A tyrosine on a loop of translation initiation factor 6, from Methanocella arvoryzae, was the landmark of our binding site. Around it lay more loops, rich in polar and charged side chains, and a scattering of methionines and leucines.

Our target had this sequence: MIRQIDFYGYPYVGIYAANTEQVVVLPPDLPQATVDLVAETLGTAVVRTLINESTLIGSMMTGNSNGFIVSDLTLDREANLLQEHGKVTRLKGKMTAAGNLILANDTAALVHPALTDKNIEAIEKTLKVEVRRGTIGGLKTVGMAGCATNKGILVHPRATEEELTVLEDLFKLPVDIGTVSFGSPLVGSAILATTKGLITGTRTSGPELGRIEDALGFIEE

We began from this minibinder of 88 residues: NDKFLSLAQDLAEVVVEEGGENFSEEDFEVDEDELYEDPEKRDKFVDKVIEFARKLAKLDIEETGDPSPVFDPEPLIKEIERRRERSR

Predicted complex (target, then binder):
């Protein structure tokens, strides 16, 4: 199932929300009709909360079927809502916008090269995946530069052959390049996806949608 | 304390990589420890990041003729400024 939805008049659904295969985390002030459409499209449960007192939930956190990595200053009441759906670990240190820094699914994660070994260990234990440092299209903010499901990965169109090879080896899935929102290379900022459905902003063109569908495993056969 | 610097550094990464010849890493080169210890240098760095992010968006609008930039930095800028205000 595919829908085009803007949050707050912006196409950046991936900045304002985070999802796993089971759960979407949305700001509390989105209209209920929008929340219902998102949950139906993705086939997920809903948690409505701020993260680190921010509506930029997709920048502040990431997760998979095993758990969540959240910004260091995430409030206990925010973390408690997530704990119903998996282990919650705060990303300690100077870099703490976990959603910008981590690209993950249920198999693997690629992370910002400057994350410490302690950060990587915490991510490995929480998400229960192999973690590697890397870049996508030269960007260290790999969570903004890519989008992953359990079926495939879409990344920034300037991803190099070396970057694509690392991703394919790490994730064991097809990796393709594309854009969103009429030419934006920051594909993680404007896509929410599960294996059941995807959401992107209203500016995403038909050709871009076709590439997103293909890369994330919605076109079978 | 509210880690607004982390978001500003992420935005600076985007500006450098997406700006091509218009911006460079040298425009944002700074001793990270100084940013965490010196509020005045931190504010100047964040101001520069915001200025350059807006300039990139404006150049993109001018180049395409589309009033919506390819990457609109305003959601991130708004959050960075909100956090900076709280830390003062």
């Amino acid at each position: 199932m595919i829908r085009q939805i803007d949050f707050y008049g912006y196409p950046y659904v991936g900045i304002y929300a985070a999802n796993t295969e089971q759960v979407v985390v949305l700001p509390p002030d989105l209209p209920q009709a929008t929340v219902d459409l998102v949950a139906e499209t993705l086939g997920t449960a809903v948690v409505r909360t701020l993260i680190n007192e921010s509506t930029l939930i997709g920048s502040m956190m990431t997760g998979n079927s095993n758990g969540f990595i959240v910004s260091d200053l995430t409030l206990d009441r925010e973390a408690n809502l997530l704990q119903e759906h998996g282990k919650v670990t705060r990303l300690k240190g100077k870099m703490t916008a976990a959603g910008n820094l981590i690209l993950a699914n249920d198999t693997a994660a690629l992370v910002h090269p400057a994350l410490t070994d302690k950060n990587i260990e915490a991510i490995e234990k929480t998400l229960k995946v192999e973690v590697r440092r890397g870049t996508i299209g030269g960007l260290k903010t790999v969570g903004m530069a890519g989008c992953a499901t359990n079926k495939g990965i879409l990344v920034h169109p300037r991803a190099t052959e070396e970057e694509l090879t690392v991703l394919e080896d790490l994730f064991k899935l097809p990796v393709d390049i594309g854009t969103v929102s009429f030419g934006s290379p920051l594909v993680g900022s404007a896509i929410l996806a599960t294996t059941k459905g995807l959401i992107t902003g209203t500016r995403t063109s038909g050709p871009e949608l076709g590439r997103i569908e293909d890369a994330l495993g919605f076109i079978e056969e | 304390n509210d880690k607004f610097l982390s978001l500003a550094q992420d935005l600076a990464e985007v500006v450098v990589e997406e700006g091509g010849e218009n911006f460079s890493e040298e425009d944002f080169e700074v001793d990270e420890d100084e940013l965490y210890e010196d509020p005045e240098k931190r504010d100047k760095f964040v101001d520069k990041v915001i200025e350059f992010a807006r300039k990139l968006a404006k150049l993109d609008i001018e180049e395409t003729g589309d009033p919506s930039p390819v990457f609109d930095p305003e959601p991130l800028i708004k959050e960075i400024e909100r956090r900076r205000e709280r830390s003062r």

Every structure and outcome you will meet here was predicted by a structural model, so each is plausible but none was measured.

The binder's first helix ran from the target's Leu73, past Asn100 and Met144, to Arg158. Its second helix met the target's Lys94, a loop crossed from the target's Arg203 to that tyrosine, Tyr12, and its fourth helix reached the target's Asn52 and Glu53. We compared each mutant with the incumbent, the best design up to that point, from which it was made.

The first mutant changed binder Leu7 to Phe and Ser68 to Tyr. The bottom line was poorer predicted binding. In the first helix, Leu7 had rested on the target's Met60, and the ring added Ser59 and Ala97. In the loop, Tyr68 lay against the target's Arg203, as serine had. Binder Val14 lost the target's Leu186, so extra bulk may have unsettled the fit.

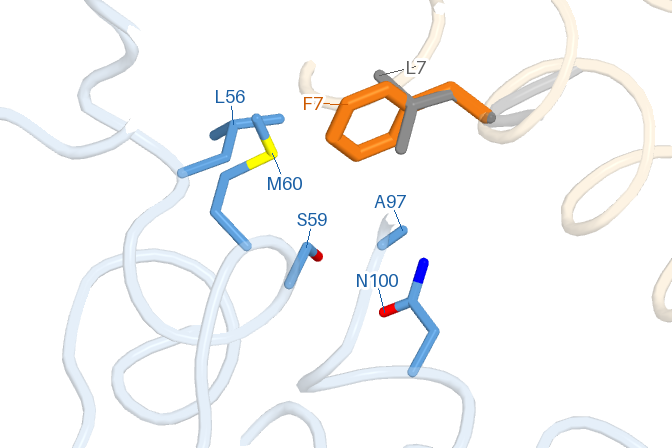
Binder Leu7 to Phe, old side chain gray and new one orange, with target residues including Ser59, Met60 and Ala97 in blue. Dashes in these pictures mark polar contacts in a single prediction; the text follows the consensus of the predictions, so the two can differ.

After binder Glu18 to Gln and Tyr36 to Glu, predicted affinity stood far below the incumbent's. Glu18 had made a hydrogen bond to the target's His156 and a salt bridge to Arg158, while Tyr36, in the second helix, had held the target's Lys94. The mutant could not be placed reliably, leaving us no new contacts to interpret.

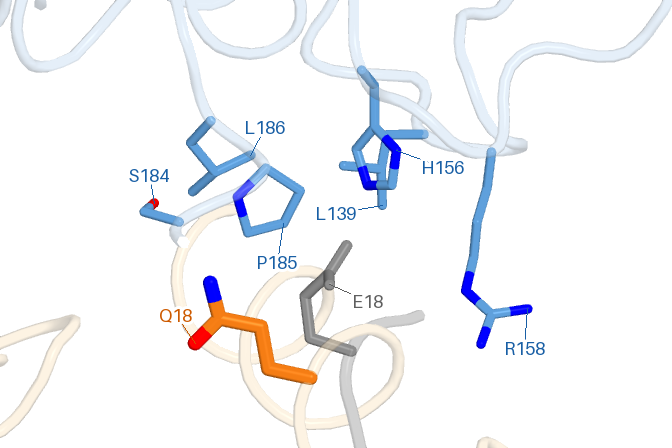
Binder Glu18 to Gln, with the target's Leu139, His156 and Arg158.

The mutant with binder Lys3 to Arg and Val14 to Trp was expected to keep about the incumbent's affinity. Arg3 preserved the salt bridge to the target's Asp72 but dropped a hydrogen bond to Gly93. Trp14 kept valine's contacts with the target's Met144 and Leu186 and added Asn100 and Thr141. However, the binder shifted and its Leu7 left the target's Met60, so gains and losses may have cancelled.

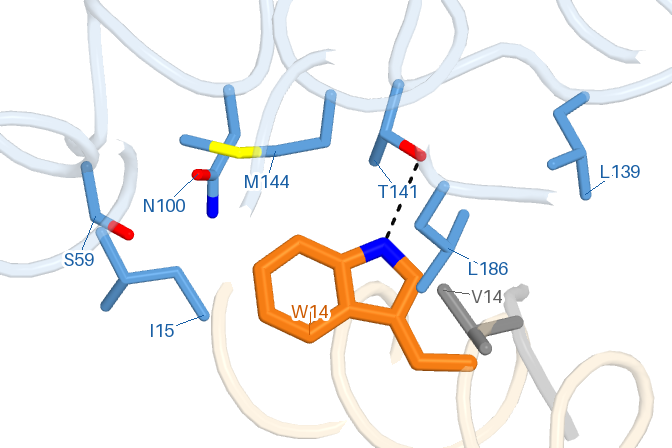
Binder Val14 to Trp, among the target's Asn100, Thr141, Met144 and Leu186.

For binder Pro69 to Phe with Arg86 to His, the verdict was much poorer predicted binding. Pro69 had no consistent partner, while Arg86, in the fourth helix, had paired with the target's Glu53. No trustworthy complex emerged. Proline may have shaped the loop, and a mostly neutral histidine would struggle to keep a salt bridge, but we could not separate these possibilities.

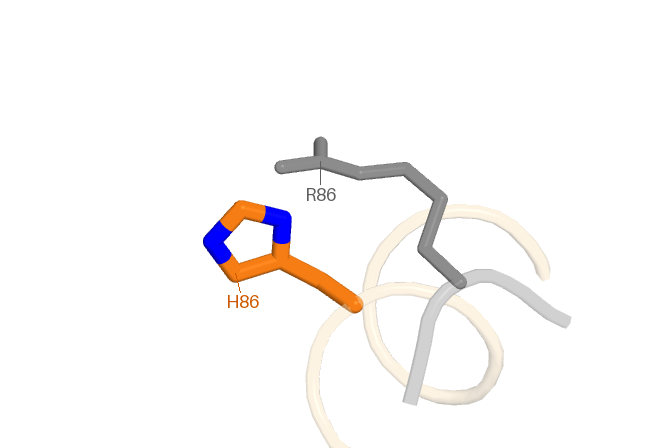
Binder Arg86 to His, with the old binder laid onto the new pose and no target residue near enough to draw.

With binder Glu17 to Ile, Glu18 to Leu and Tyr36 to Glu, computed affinity fell far below the incumbent's. Glu17 had lain against the target's Gly138 and Leu139. The other mutations removed the carboxylate facing the target's Arg158 and the ring on its Lys94. Where the new side chains went remained uncertain.

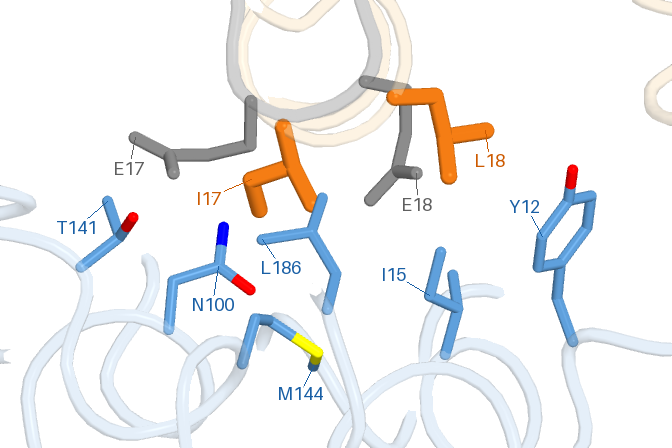
Binder Glu17 to Ile and Glu18 to Leu, with the old binder laid onto the new pose, near the target's Tyr12, Met144 and Leu186.

The single mutant, binder Asp10 to Gln, was predicted to lose a great deal of affinity. From the middle of the first helix, Asp10 had hydrogen-bonded to the target's Asn100 and nestled against Thr141. Glutamine gave no dependable binding mode. It is longer and uncharged, so this spot probably needed aspartate's short reach, its charge, or both.

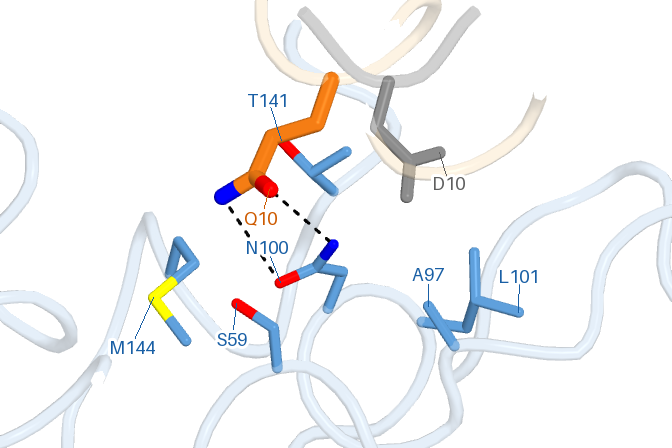
Binder Asp10 to Gln, with the target's Asn100, Leu101 and Thr141.

Binder Val70 to Gln and Pro75 to Trp came next, and the upshot was far weaker modelled binding. Val70 had bonded through its backbone to the target's Ser184, and Pro75, in the fourth helix, had sat against the target's Tyr10 and Tyr12. Tryptophan may have been too large there, although the structure was too doubtful to tell.

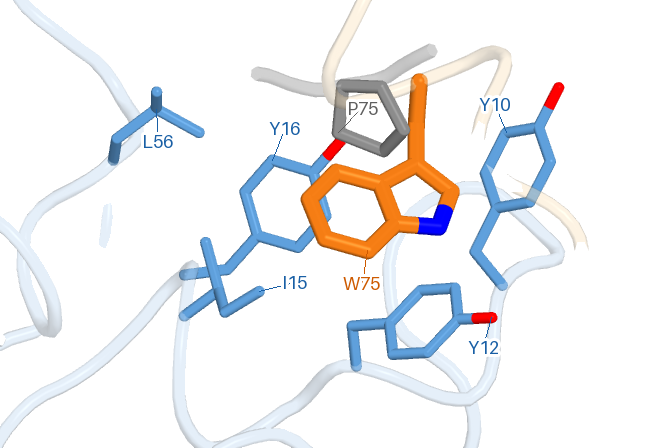
Binder Pro75 to Trp, with the target's Tyr10, Tyr12, Ile15 and Tyr16.

After binder Arg83 to Leu, predicted affinity stood above the incumbent's. From the fourth helix, arginine had hydrogen-bonded to both the backbone and side chain of the target's Asn52. Leucine merely grazed the target's Met60, while binder Lys3 settled against Asn52. Perhaps a smaller, uncharged residue suited the neighbourhood of a methionine, but so light a contact hardly explained the gain. Leu83 was carried forward.

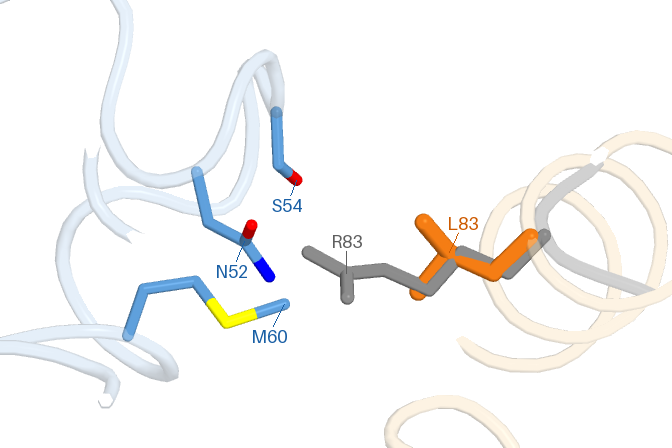
Binder Arg83 to Leu, with the target's Asn52, Ser54 and Met60.

On this new background, the mutant with binder Asp10 to Gln was again expected to lose much of its affinity. Aspartate had still been bonded to the target's Asn100 and touching Thr141, and glutamine again left the placement unresolved. The repeat strengthened the case for Asp10 as an anchor.

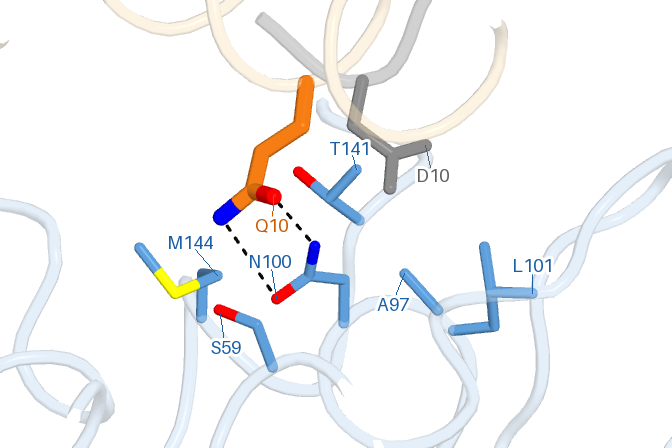
Binder Asp10 to Gln, with the target's Ala97, Asn100 and Thr141.

The bottom line on binder Val70 to Glu and Phe71 to Tyr was much poorer predicted binding. Glu70 kept the backbone bond to the target's Ser184 and leaned on Gly183, and Tyr71 stayed on the target's Leu186. Elsewhere in the loop, binder Asp66 lost its salt bridge to the target's Arg203, and binder Asp72 its backbone bond to the target's Tyr12. Added polarity may have disturbed the whole loop.

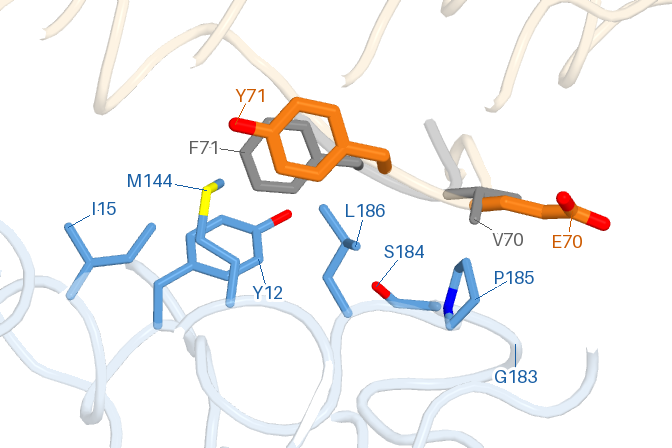
Binder Val70 to Glu and Phe71 to Tyr, with the target's Gly183, Ser184 and Leu186.

Following binder Phe71 to Tyr and Pro75 to Leu, modelled affinity lay far beneath the incumbent's. The original residues had covered the target's Leu186 and Tyr12, and the mutant found no convincing position. Tyr71 had now appeared in two large losses, hinting that its hydroxyl was unwelcome on a nonpolar surface, though neither mutant isolated it.

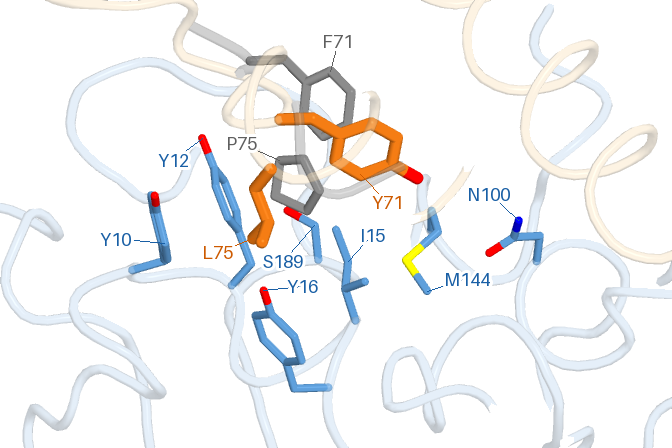
Binder Phe71 to Tyr and Pro75 to Leu, with the target's Tyr12, Ile15 and Met144.

The mutant carrying binder Glu17 to Asn and Glu18 to Ser was predicted to lose a little affinity. Asn17 stayed on the target's Leu139 and added hydrogen bonds to His156 and the Gly137 backbone. Ser18 made no lasting contact where glutamate had reached the target's His156. The new bonds may have partly covered that loss.

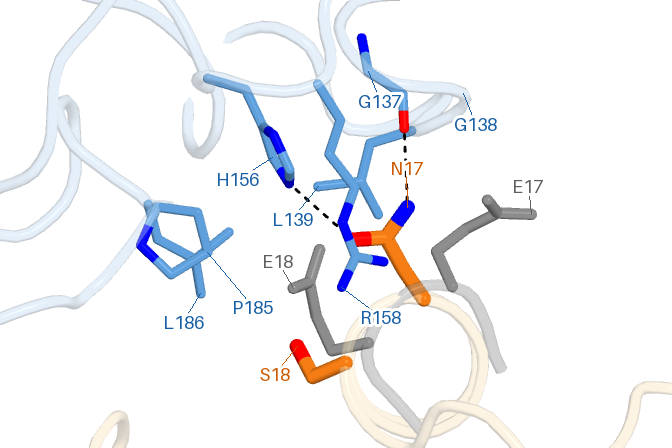
Binder Glu17 to Asn and Glu18 to Ser, with the target's Gly137, His156 and Arg158.

For binder Glu17 to Val and Ser68 to Glu, the verdict was improved predicted binding. Val17 kept the packing against the target's Gly138 and Leu139, without the backbone bond to Arg158. Glu68, like serine, lay along the target's Arg203, where a negative charge plausibly helped. Binder Glu13 also gained a bond to the target's Lys140 backbone, and binder Val14 regained the target's Leu186. Both mutations joined the incumbent, their separate contributions unknown.

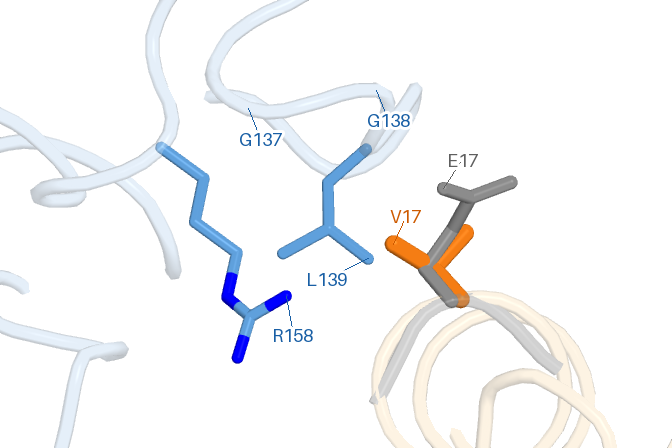
Binder Glu17 to Val, with the target's Gly138, Leu139 and Arg158.

After binder Lys3 to Phe and Glu18 to Gln, computed affinity stood about level with the incumbent's. Position 3 traded polar bonds to the target's Asn52 and Glu53 for packing against Met60, Thr96 and Ala97, perhaps an even exchange. Gln18 retained the hydrogen bond to the target's His156, which requires no charge. Neither mutation was kept.

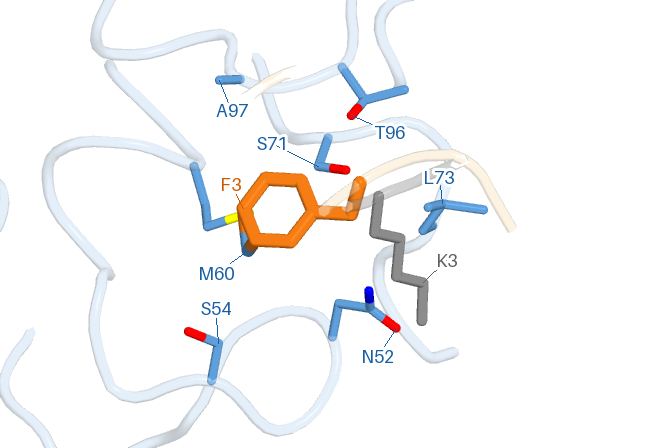
Binder Lys3 to Phe, with the target's Asn52, Met60, Thr96 and Ala97.

The mutant with binder Tyr36 to Asp was expected to roughly match the incumbent's affinity. The ring had rested on the target's Lys94, and aspartate formed a salt bridge with it instead. Binder Asp33 lost its own bridge to that lysine, so one acid seemed simply to replace another. Tyr36 stayed.

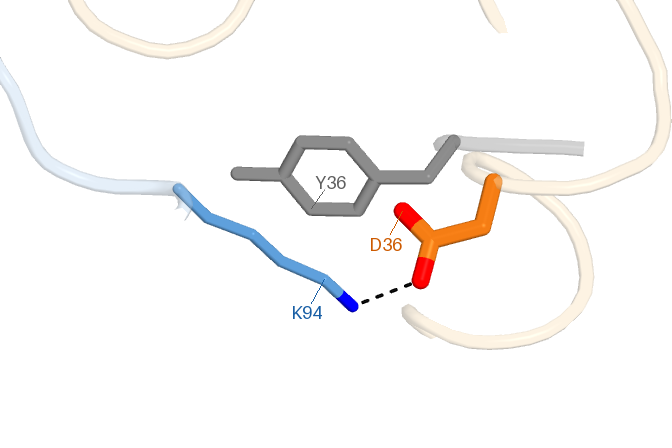
Binder Tyr36 to Asp, beside the target's Lys94.

Binder Glu25 to Tyr, Val70 to Gln and Pro75 to Val came together, and the upshot was slightly better predicted binding. Glu25, in a loop, had only brushed the target's Lys140, and Tyr25 found no regular partner. Where Val70 had leaned on the target's Ser184, Gln70 hydrogen-bonded to Gly183 and Ser184 and touched Pro185. Val75 exchanged the target's Tyr10 for Ile15, keeping Tyr12 and Tyr16, and binder Phe71 gained the target's Met144. All three mutations were retained. In hindsight, tryptophan looked the likelier culprit in the earlier Gln70 mutant.

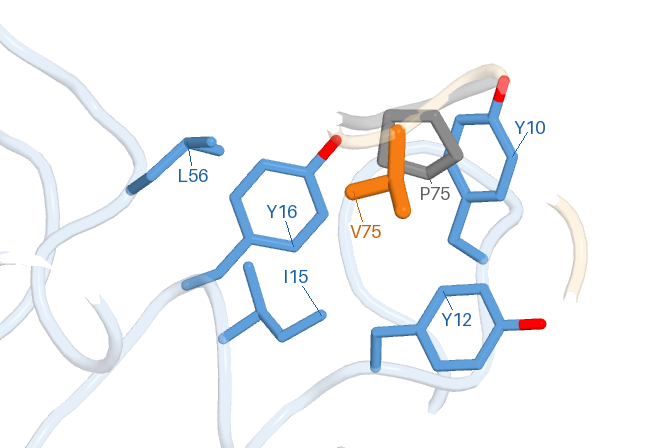
Binder Pro75 to Val, with the target's Tyr10, Tyr12, Ile15 and Tyr16.

With binder Ser6 to Val, Gln70 to Trp and Asp72 to Trp, predicted affinity dropped far below the incumbent's. The old residues had hydrogen-bonded to the target's Thr96, Gly183, Ser184 and Tyr12, and all those bonds vanished. Val6 lay on the target's Thr96 and Ala97, both tryptophans met its Tyr12, and Trp72 spread onto its Met144 and Leu186, which binder Val14 lost. Broader packing apparently could not repay what it displaced.

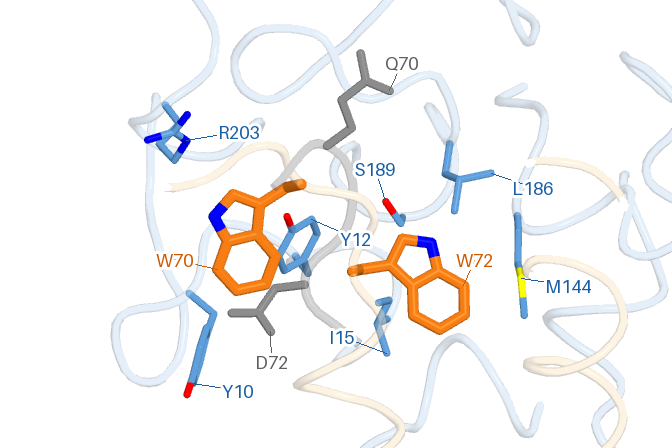
Binder Asp72 to Trp and Gln70 to Trp, with the target's Tyr12, Met144 and Leu186.

The mutant with binder Lys3 to Val and Glu13 to Asp was predicted to lose affinity heavily. Val3 touched the target's Met60 but gave up the salt bridge to the target's Asp72. Glu13 had stretched along the target's Leu139, Lys140 and Thr141 and bonded to the Lys140 backbone, whereas aspartate scarcely reached them. Since position 3 had accepted other residues, the shortening at 13 was the stronger suspect, though unproven.

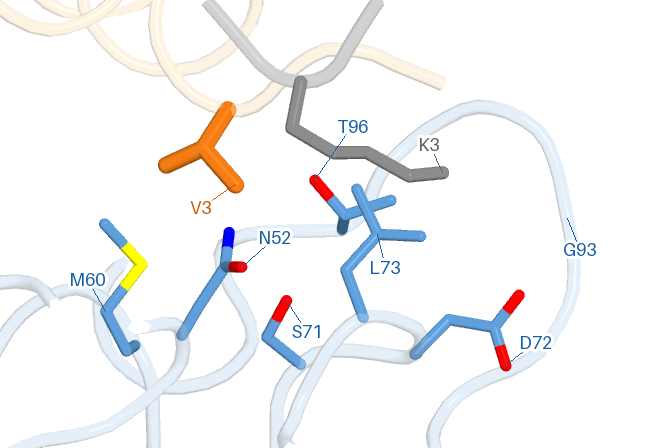
Binder Lys3 to Val, with the target's Met60, Asp72 and Leu73.

The best design overall therefore carried Glu17 to Val, Glu25 to Tyr, Ser68 to Glu, Val70 to Gln, Pro75 to Val and Arg83 to Leu. Its predicted binding was far better than the starting design's, and its interface was modelled with confidence.

Its sequence was: NDKFLSLAQDLAEVVVVEGGENFSYEDFEVDEDELYEDPEKRDKFVDKVIEFARKLAKLDIEETGDPEPQFDPEVLIKEIERLRERSR

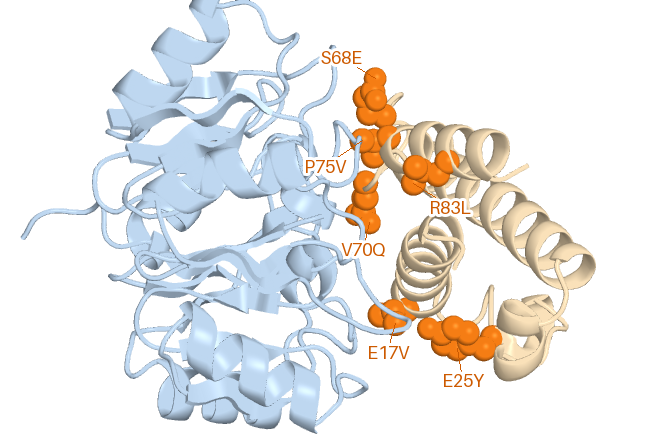
The whole final complex, target pale blue and binder pale orange, with side chains that differ from the start as orange spheres.

So what did this target want from a binder? Along the first helix, the predictions most clearly favored Asp10 against the target's Asn100. They also favored the reach of Glu13 toward the target's Lys140, a small hydrogen-bonding residue at 6, and modest aliphatic side chains at 7, 14 and 17, facing the target's Met60, Met144 and Leu139. Position 18 seemed best served by a polar side chain long enough to meet the target's His156.

In the binder's loop, they favored acids at 66 and 68 beside the target's Arg203, Gln70 along the backbone near the target's Ser184, Phe71 on the nonpolar patch, and Asp72 bonded through its backbone to the target's Tyr12. In the fourth helix they favored a compact residue at 75 and leucine over arginine at 83, with Arg86 still paired to the target's Glu53. Binder positions 3 and 36 could each accept a ring or a suitable charge.

The predictions argued against glutamine at 10 and, less surely because the mutations came in groups, against aspartate at 13, glutamate at 36, tyrosine at 71, replacing Pro69, or putting tryptophan at 70, 72 or 75. On this surface, a larger side chain that touched more of the target was no guarantee of stronger predicted binding.